Q: The target is a type VI secretion protein from an unclassified alphaproteobacterium, and the sequence may be just one domain of it. The binder is a 63-residue minibinder.
Target sequence: MLRATAPLVAISAMLSLACAPANARDCGTWNASMQELEEGRAMVASVCSDDDGGLSYLEARCFPPGLNIRFVPRDDGDYNNFKGDLIFETEQYHRLVFVTYEGLDGAFAAYLPFGHPAIEMMKGGKSIIVSAEGGTVPARSFKLGGTRQALEKLEKSCQR
Starting binder sequence: MTEEEIKEVEEFFQFAYNKQKENGDKSIDEVKENAEYAAEYKGYSVEMTREGDKLKFKFEKLK

Structure prediction before any mutation:
Amino acid sequence: MLRATAPLVAISAMLSLACAPANARDCGTWNASMQELEEGRAMVASVCSDDDGGLSYLEARCFPPGLNIRFVPRDDGDYNNFKGDLIFETEQYHRLVFVTYEGLDGAFAAYLPFGHPAIEMMKGGKSIIVSAEGGTVPARSFKLGGTRQALEKLEKSCQR
Amino acid sequence: MTEEEIKEVEEFFQFAYNKQKENGDKSIDEVKENAEYAAEYKGYSVEMTREGDKLKFKFEKLK
Repeated sequence: MLRATAPLVAISAMLSLACAPANARDCGTWNASMQELEEGRAMVASVCSDDDGGLSYLEARCFPPGLNIRFVPRDDGDYNNFKGDLIFETEQYHRLVFVTYEGLDGAFAAYLPFGHPAIEMMKGGKSIIVSAEGGTVPARSFKLGGTRQALEKLEKSCQR
Repeated sequence: MTEEEIKEVEEFFQFAYNKQKENGDKSIDEVKENAEYAAEYKGYSVEMTREGDKLKFKFEKLK
């Protein structure tokens, strides 16, 4: 019973070393940074959710004169042709945001002009919950730390 | 608002409308509300009308 037993501890140690140096996604604070998108390098402001261990995210991209707000719940649902409202809810505010599902990215996408109340509400408060009425889309919670700085940096980069 | 800014706003809302138009009258009302927010952000009011699938906009400086 002792043959072919490479210690799993050694394999685990190697995996731990491989994971340690990565810039792990920080779900505690929004970040705005240049990223490689299909259309080229562009600034993206984003945060992940601790609800699923950082897999789901909420992000904003330039789409002048506004932002493309993208909610990616990283679930296994089939949302082809989804068009409807998501609920964006903070401690102070509750708003319906019209989205369409973009299946290539698994994203519920909204296209909102600069200054839109749903954008501005994310610039304050502690957390936001994104959900759908009746639970048709999984709810995810996102922290709002650093959102004002990240979104305003993004907005400035869009209006050059 | 400059001519370029007006064109940019019109293209944005035409795009948003085209993505949403199969959602019926609700989507045109949402586009109109969002246009009002965008105009107010720049210090303007806006009147939006639709001719078929083409959106038309008139901006007026708030006073």
How does the starting design sit on the target?

A: Two binder helices cover a largely greasy surface. On helix 1, Phe12 is the centrepiece, touching the target's Phe63, Pro65, Gly66, Tyr111, Leu112 and Pro113. Phe15 backs it up against Phe63 and Tyr111, Phe13 meets Pro113, and Glu8 rests on Pro64. Further along, Lys19 pairs with the target's Glu102, and Gln20 lies on Phe98. On helix 2, Asn34, Tyr37, Ala38 and Tyr41 follow the target's stretch from Pro113 to Pro117, while Lys26 pairs with Asp85. Glu30 sits near that same aspartate, an acid beside an acid. All of this, structures and binding outcomes alike, is computed; none of it has been measured.

Q: The first candidate has two substitutions: phenylalanine in place of Lys19, which pairs with the target's Glu102 and touches Tyr111, and methionine in place of Asn34, which touches Pro113 and hydrogen-bonds to His116. What's the likely effect?

A: Likely a loss in binding, so the starting design remains the incumbent. The model finds no trustworthy placement for either new side chain. One inference is that two polar partnerships, with Glu102 and His116, are given up without a dependable replacement.

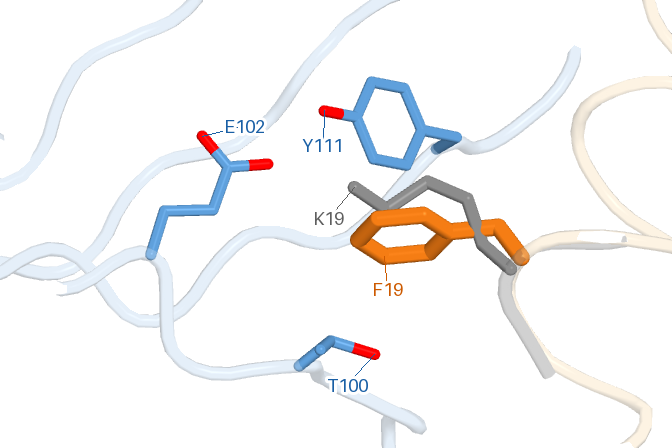
Phenylalanine in place of Lys19, with the old side chain in gray, the new one in orange and the target's Thr100, Glu102 and Tyr111 in blue. Throughout, dashed lines are the polar contacts of just the one model drawn; the description keeps to bonds found in a majority of the models.

Q: Next, tryptophan in place of Phe12, the centrepiece of helix 1, and methionine in place of Glu30, the helix 2 residue near the target's Asp85 that also touches Phe98. Summarise the binding consequence.

A: Reduced binding is predicted, and the incumbent stays. Neither new residue is placed reliably. Tryptophan is bulkier than phenylalanine and may not fit among so many neighbours, though the pairing leaves the blame unassigned.

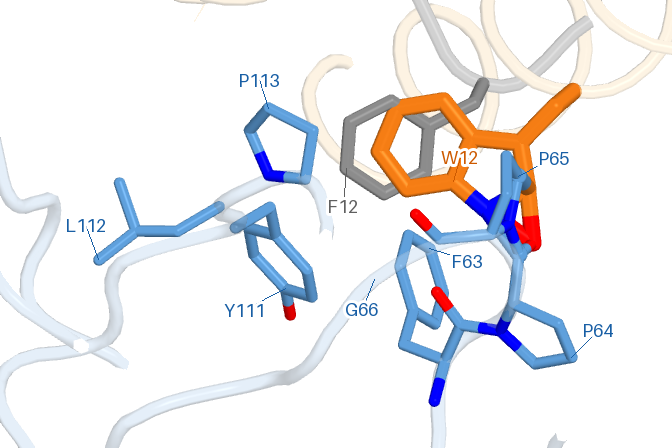
Tryptophan in place of Phe12, near the target's Phe63, Pro64, Pro65, Gly66, Tyr111, Leu112 and Pro113.

Q: Would tyrosine in place of both Phe12 and Phe15, plus leucine in place of Glu22, make the binder better? Phe15 touches the target's Phe63 and Tyr111, and Glu22, in the loop between the helices, pairs with Lys83.

A: Probably not; it looks worse in the model, and the incumbent is unchanged. No dependable contacts emerge at the three positions. Leucine cannot carry the charge that pairs with Lys83, and the tyrosines bring hydroxyls to a greasy area; either could plausibly hurt.

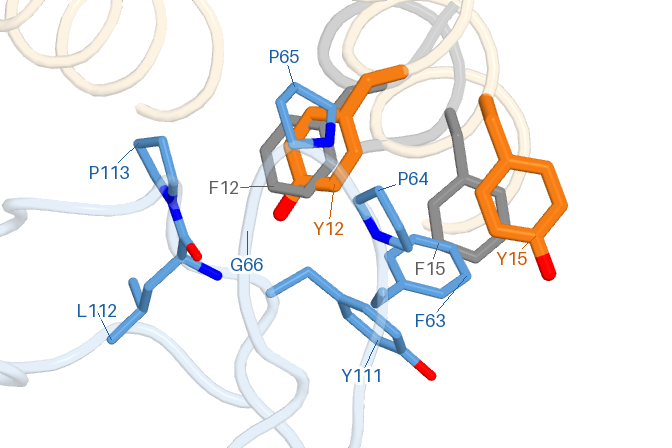
Tyrosine in place of Phe12 and Phe15, with the target's Phe63, Pro64, Pro65, Gly66, Tyr111, Leu112 and Pro113.

Q: Tighter or looser binding after asparagine in place of Ala16, which has no steady target contact, and leucine in place of Lys19, which pairs with Glu102 and touches Tyr111? Both sit on helix 1.

A: Tighter, and by a large margin, according to the prediction. This candidate becomes the incumbent. Asn16 hydrogen-bonds to the backbone of the target's Tyr111, Leu19 keeps its contact with the Tyr111 side, and Glu8 now reaches Pro65 as well. The new hydrogen bond and a greasy residue beside an aromatic one probably outweigh the lost salt bridge, but the two substitutions are not separated.

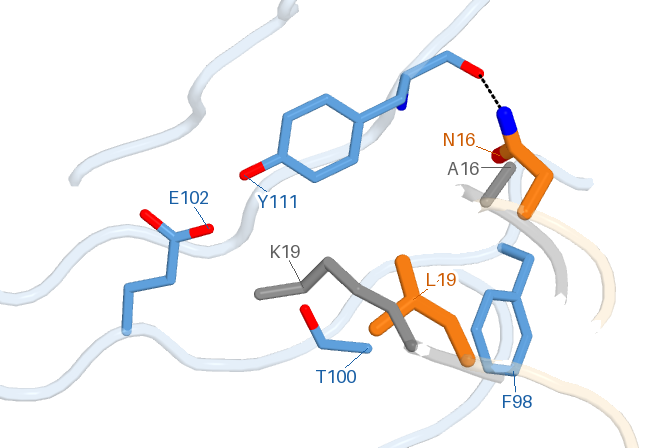
Leucine in place of Lys19 and asparagine in place of Ala16, beside the target's Phe98, Thr100, Glu102 and Tyr111.

Q: From there, what's the likely effect of valine in place of Leu19, which rests on the target's Tyr111, and glutamine in place of Glu33, a helix 2 residue that only grazes Arg95?

A: Likely a loss in binding, so the incumbent holds. Val19 touches Phe98 instead of Tyr111, Gln33 has no steady contact, and Asn23 picks up Phe98. Valine is smaller than leucine, which may be why Tyr111 is left uncovered.

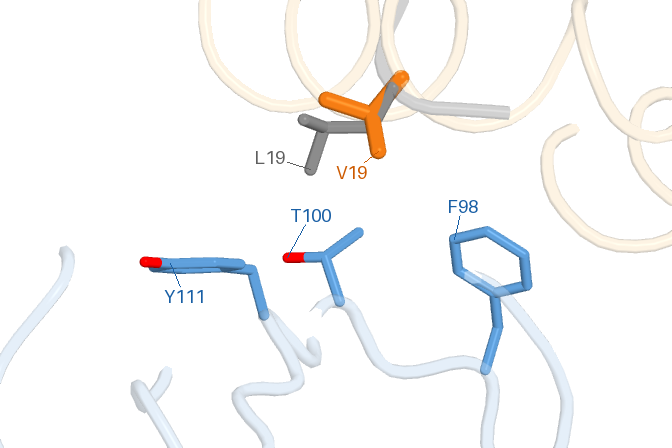
Valine in place of Leu19, with the target's Phe98, Thr100 and Tyr111.

Q: Three substitutions on helix 1: glutamine in place of Val9, which touches the target's Pro65; tyrosine in place of Phe12, at the centre of the greasy patch; and alanine in place of Leu19, on Tyr111. Summarise the binding consequence.

A: Strongly reduced binding, by prediction, and the incumbent stays. The model gives no firm placement for any of the three. All of them make the helix face more polar or smaller where the target is mostly greasy, a plausible shared cause.

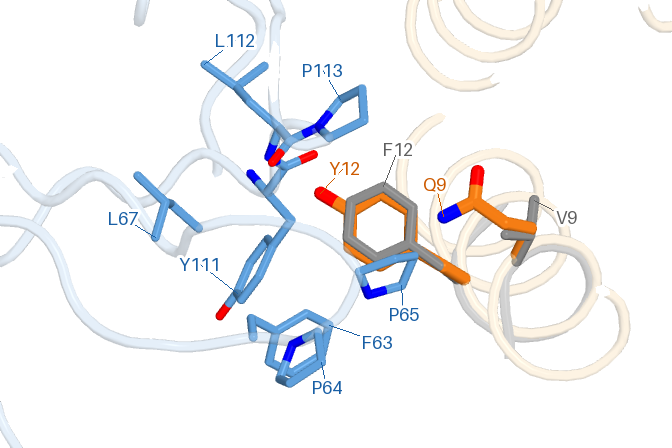
Glutamine in place of Val9 and tyrosine in place of Phe12, laid onto the earlier design's pose near the target's Phe63, Pro64, Pro65, Leu67, Tyr111, Leu112 and Pro113.

Q: Would histidine in place of Phe13, which touches the target's Pro113, together with alanine in place of Leu19, on Tyr111, make the binder better?

A: Probably not; it looks about the same in the model, so the incumbent is kept. His13 has no steady contact and Ala19 merely grazes Lys83 and Phe98, while Asn23 gains Phe98. That gain may offset some of the loss, but the contacts don't settle it.

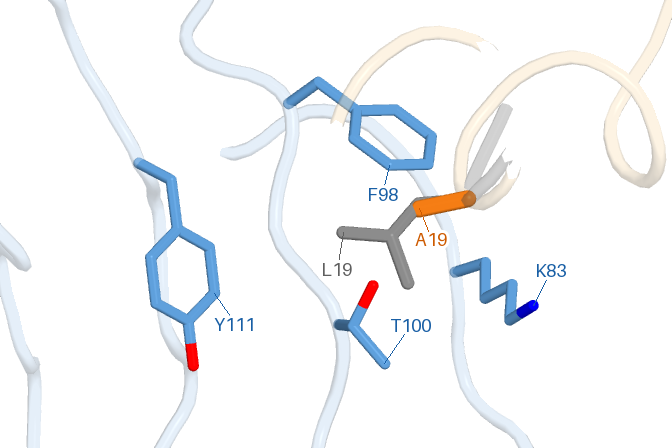
Alanine in place of Leu19, with the target's Lys83, Phe98, Thr100 and Tyr111.

Q: Tighter or looser after glutamate in place of Asn34, which touches Pro113 and hydrogen-bonds to His116, and methionine in place of Tyr41, which lies on the target's Phe114 and Gly115? Both are on helix 2.

A: Looser, the model predicts, and the incumbent stands. Glu34 keeps His116 but loses Pro113 and the hydrogen bond, and Met41 only skims Phe114 and Gly115. Away from the substitutions, Glu8 loses both prolines, Glu30 is no longer close to Asp85, and Asn23 gains Lys83. Losing an aromatic ring at 41 may weaken the hold on Phe114.

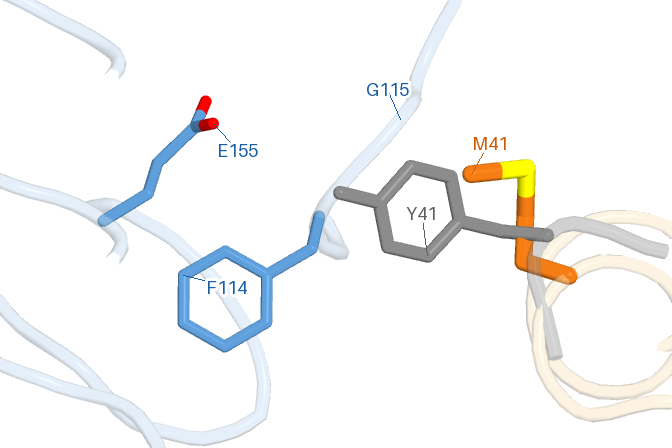
Methionine in place of Tyr41, with the target's Phe114, Gly115 and Glu155.

Q: What's the likely effect of isoleucine in place of Asn16, which hydrogen-bonds to the backbone of Tyr111, lysine in place of Leu19, on Tyr111, and leucine in place of Tyr41, on Phe114 and Gly115?

A: Likely a large loss in binding; the incumbent is untouched. None of the new side chains has a dependable position. Isoleucine's side chain cannot make the hydrogen bond that Asn16 made, which probably contributes, though three changes arrive together.

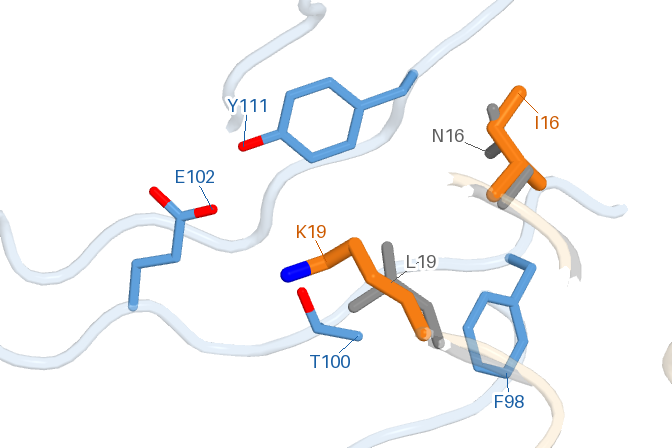
Lysine in place of Leu19 and isoleucine in place of Asn16, with the target's Phe98, Thr100, Glu102 and Tyr111.

Q: Now isoleucine in place of Phe12 and tryptophan in place of Phe15, both on the greasy patch, with arginine in place of Tyr37, the helix 2 residue touching the target's His116 and Pro117. Summarise the binding consequence.

A: Much reduced binding is predicted, leaving the incumbent in place. The model commits to no placement for these residues. Two aromatic rings are lost, at 12 and 37, from a surface rich in aromatics and prolines, which is a reasonable suspicion rather than a proof.

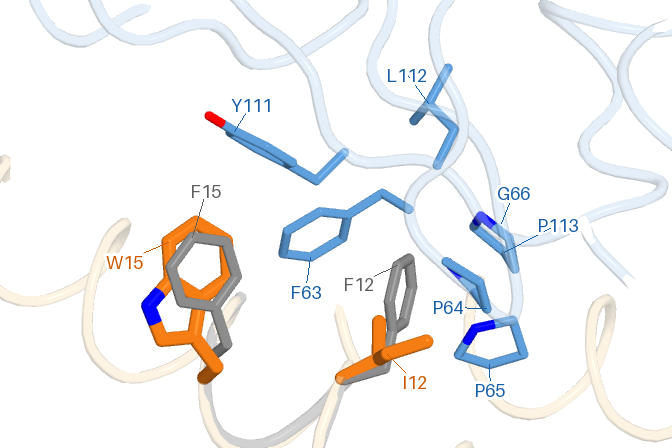
Isoleucine in place of Phe12 and tryptophan in place of Phe15, laid onto the earlier design's pose with the target's Phe63, Pro64, Pro65, Gly66, Tyr111, Leu112 and Pro113.

Q: Would methionine in place of Phe15, aspartate in place of Asn34 and histidine in place of Tyr41 make the binder better? The old residues touch Phe63 and Tyr111, Pro113 and His116, and Phe114 and Gly115 of the target, respectively.

A: Probably not; it looks worse by prediction, and the incumbent remains. Yet all three replacements keep their predecessors' contacts, including the hydrogen bond to His116. The visible change is elsewhere: Lys26 loses its salt bridge with Asp85. That may matter, but the contacts explain this result only in part.

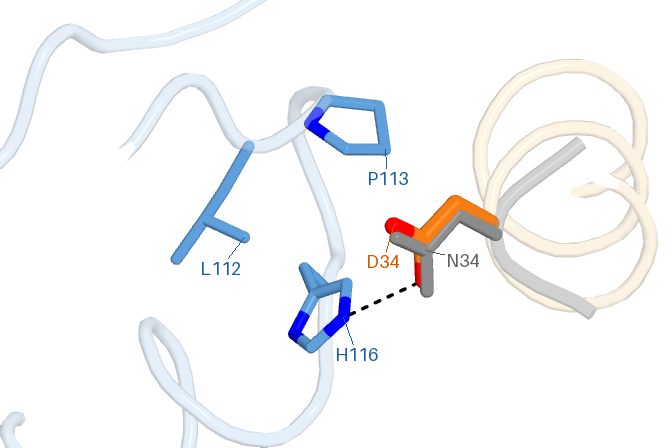
Aspartate in place of Asn34, with the target's Leu112, Pro113 and His116.

Q: Tighter or looser after tryptophan in place of Phe12, leucine in place of Phe13, which touches Pro113, and serine in place of Asn16, which bonds to the backbone of the target's Tyr111?

A: Looser, and far so in the model; the incumbent stays. No new contact can be trusted here. Tryptophan's extra bulk at 12 is again a candidate cause, as is serine's shorter reach at 16, and nothing separates them.

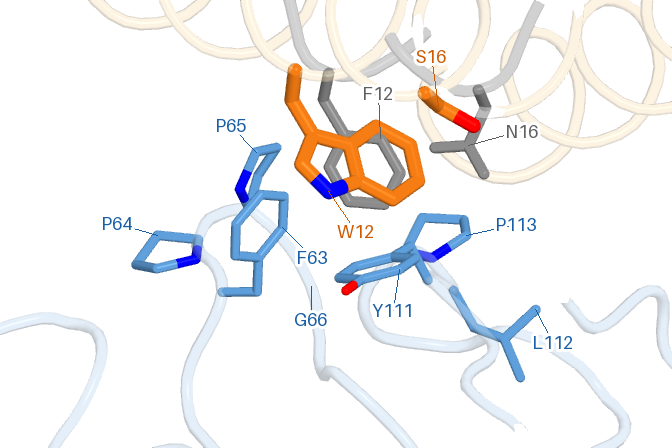
Tryptophan in place of Phe12 and serine in place of Asn16, with the target's Phe63, Pro64, Pro65, Gly66, Tyr111, Leu112 and Pro113.

Q: What's the likely effect of isoleucine in place of Val9, on Pro65, with aspartate in place of Glu22 and glutamine in place of Asn23? In the incumbent, those two loop residues only brush the target's Lys83 and Phe98.

A: Likely a gain in binding, and this candidate becomes the incumbent. Ile9 keeps Pro65, Asp22 forms a salt bridge with Lys83, and Gln23 settles against both Lys83 and Phe98. An acid held beside a lysine is a sensible source of the gain, though the three substitutions share the credit.

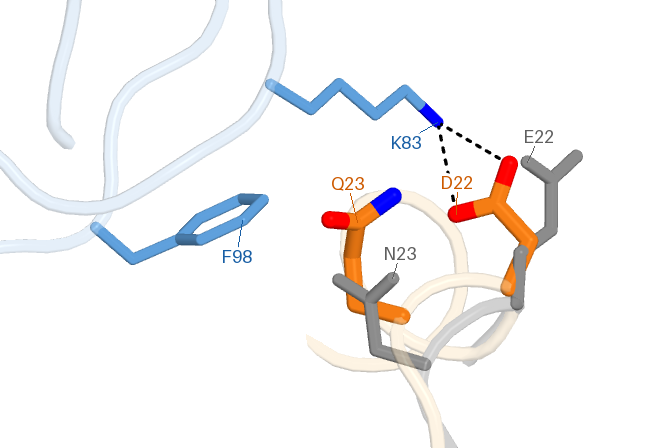
Glutamine in place of Asn23 and aspartate in place of Glu22, with the target's Lys83 and Phe98.

Q: Summarise the binding consequence of glutamine in place of Glu8, which rests on the target's Pro64 and Pro65, and asparagine in place of Lys56, a strand residue with no steady target contact.

A: Sharply reduced binding, the model predicts, so the incumbent holds. Neither replacement is placed with confidence. Each removes a charge, but the contacts don't show why the drop is so large.

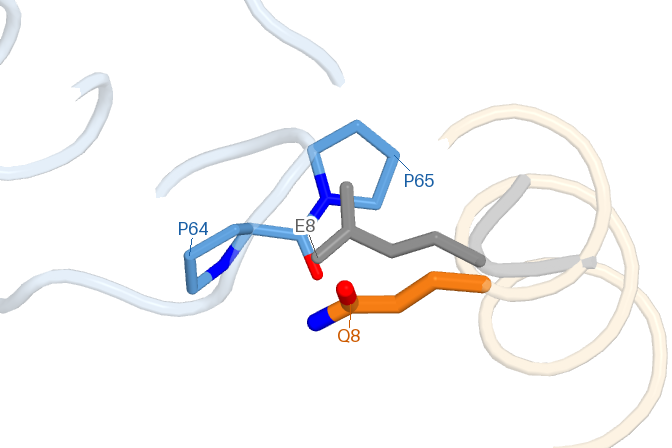
Glutamine in place of Glu8, laid onto the earlier design's pose beside the target's Pro64 and Pro65.

Q: Would methionine in place of Gln20, the helix 1 residue on the target's Phe98, and threonine in place of Glu30, near Asp85, make the binder better?

A: Probably, yes; the model ranks it better, and it becomes the incumbent. Met20 stays on Phe98, and Thr30 has no steady contact. Greasier company for Phe98 and the removal of an acid from beside Asp85 both look favourable, but they come as a pair.

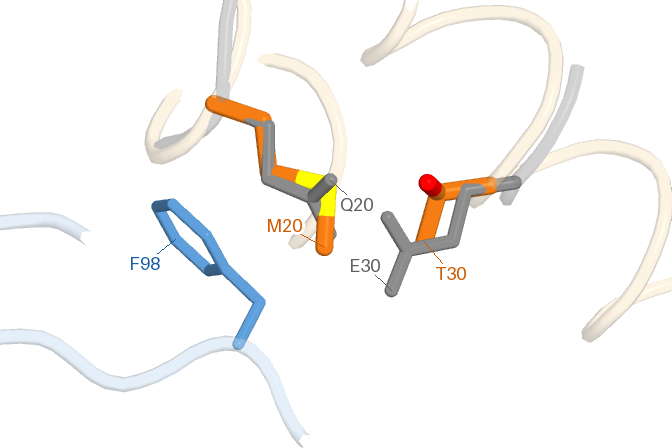
Methionine in place of Gln20 and threonine in place of Glu30, with the target's Phe98.

Q: Tighter or looser after isoleucine in place of Phe13, on Pro113, leucine in place of Asn34, which touches Pro113 and His116 and hydrogen-bonds to the latter, and aspartate in place of Glu51, a strand residue away from the target?

A: Tighter, by prediction, and this is the new incumbent. Oddly, the direct contacts thin out: Ile13 and Asp51 have no steady contact, and Leu34 only brushes Tyr111, Leu112, Pro113 and His116. The contacts don't explain the gain.

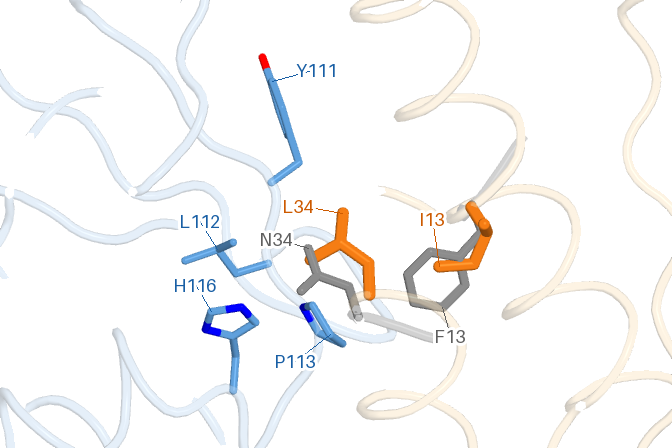
Leucine in place of Asn34 and isoleucine in place of Phe13, with the target's Tyr111, Leu112, Pro113 and His116.

Q: What's the likely effect of valine in place of Glu8, on the target's Pro64 and Pro65, and threonine in place of Tyr41, on Phe114 and Gly115?

A: Likely a loss in binding, and the incumbent is retained. Val8 keeps only Pro65, and Thr41 just grazes Phe114. Leu34 gains Pro113, but Phe12 loses Gly66 and Ala38 loses Pro113. Threonine is small and has no ring, so it probably covers Phe114 poorly.

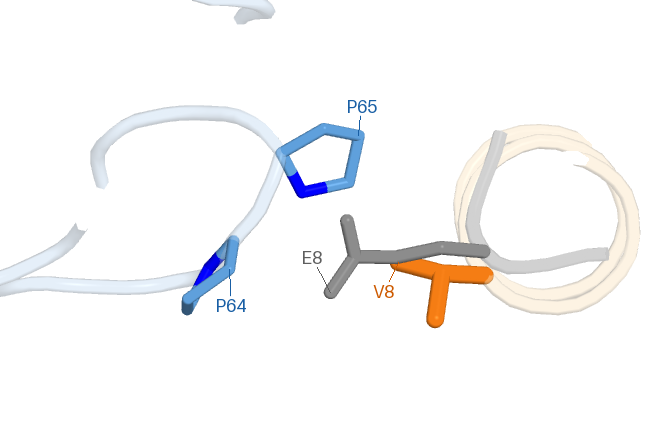
Valine in place of Glu8, with the target's Pro64 and Pro65.

Q: Next come proline in place of Phe15, on Phe63 and Tyr111; phenylalanine in place of Leu19, which now touches Thr100 and Tyr111 and hydrogen-bonds to Lys83 through its own backbone; and histidine in place of Gln23, on the target's Phe98. Summarise the binding consequence.

A: Greatly reduced binding is predicted, with the incumbent unchanged. The new residues have no reliable placement. Proline tends to disrupt helices, and position 15 lies within helix 1, so it is a natural suspect among the three.

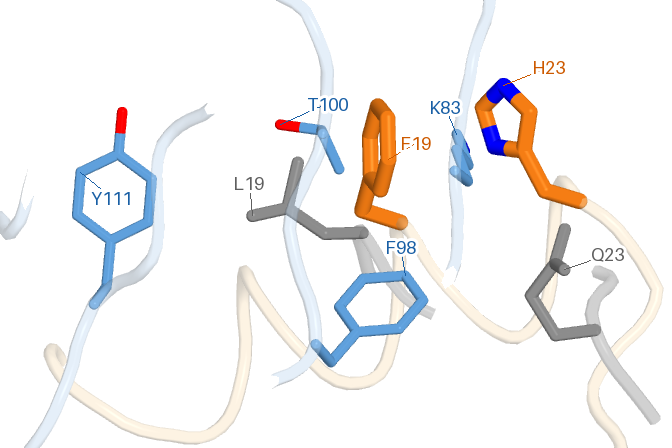
Phenylalanine in place of Leu19 and histidine in place of Gln23, laid onto the earlier design's pose with the target's Lys83, Phe98, Thr100 and Tyr111.

Q: Would tyrosine in place of Phe12, tryptophan in place of Met20, on Phe98, and tryptophan in place of Tyr37, on the target's His116 and Pro117, make the binder better?

A: Probably not; it looks far worse in the model, and the incumbent stays. Both tryptophans keep the old contacts. Tyr12 loses only Gly66 and adds hydrogen bonds to the backbone of Tyr111 and Leu112. Elsewhere, Asn16 loses its bond to the Tyr111 backbone and Gln23 loses Phe98. The added bulk may disturb those neighbours, but the contacts alone hardly account for so large a drop.

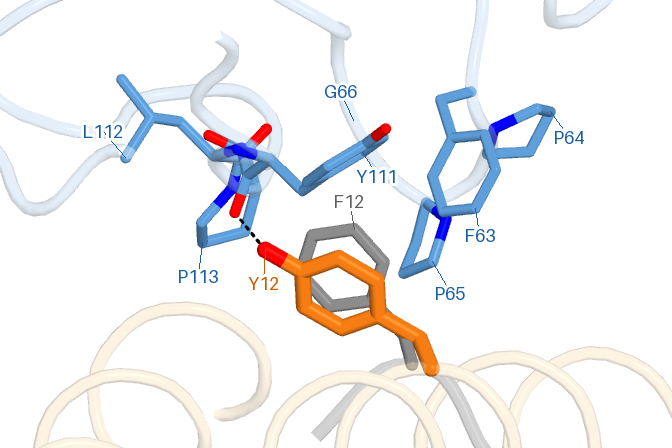
Tyrosine in place of Phe12, with the target's Phe63, Pro64, Pro65, Gly66, Tyr111, Leu112 and Pro113.

Q: Which design ends up on top?

A: The incumbent carrying isoleucine at 13, leucine at 34 and aspartate at 51, along with the substitutions kept before them. It is predicted to bind far better than the starting design.
Final binder sequence: MTEEEIKEIEEFIQFNYNLMKDQGDKSIDTVKELAEYAAEYKGYSVEMTRDGDKLKFKFEKLK

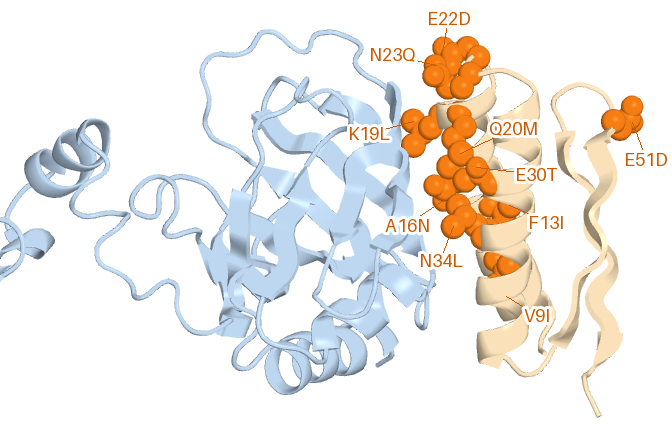
The whole final complex, with the target in pale blue, the binder in pale orange and the side chains that differ from the start as orange spheres.

Q: What does this target want from a binder?

A: The predictions favor a greasy, well-fitted helix 1. Phenylalanine at 12 and 15 covers the target's Phe63 and Tyr111, and every candidate that replaces either one ranks worse, though always alongside other changes. Leucine suits 19: phenylalanine, valine and lysine there all appear in losing candidates, while alanine appears once in a neutral one. Asparagine at 16 supplies a hydrogen bond to the Tyr111 backbone, isoleucine at 9 meets Pro65, and methionine at 20 covers Phe98. Glu8 also looks worth keeping, for reasons the contacts leave unclear.

In the loop, an acid at 22 suits Lys83, and glutamine at 23 suits Phe98. On helix 2, tyrosine at 37 and 41 covers the stretch from Phe114 to Pro117, and no replacement tried at either position appears in a winning candidate. Positions 13 and 34 are harder to read, since their winning residues make little steady contact.

What to avoid, with the caution that grouped substitutions demand, is extra bulk or polarity at 12, proline within helix 1, loss of the ring at 41, and probably an acid facing Asp85.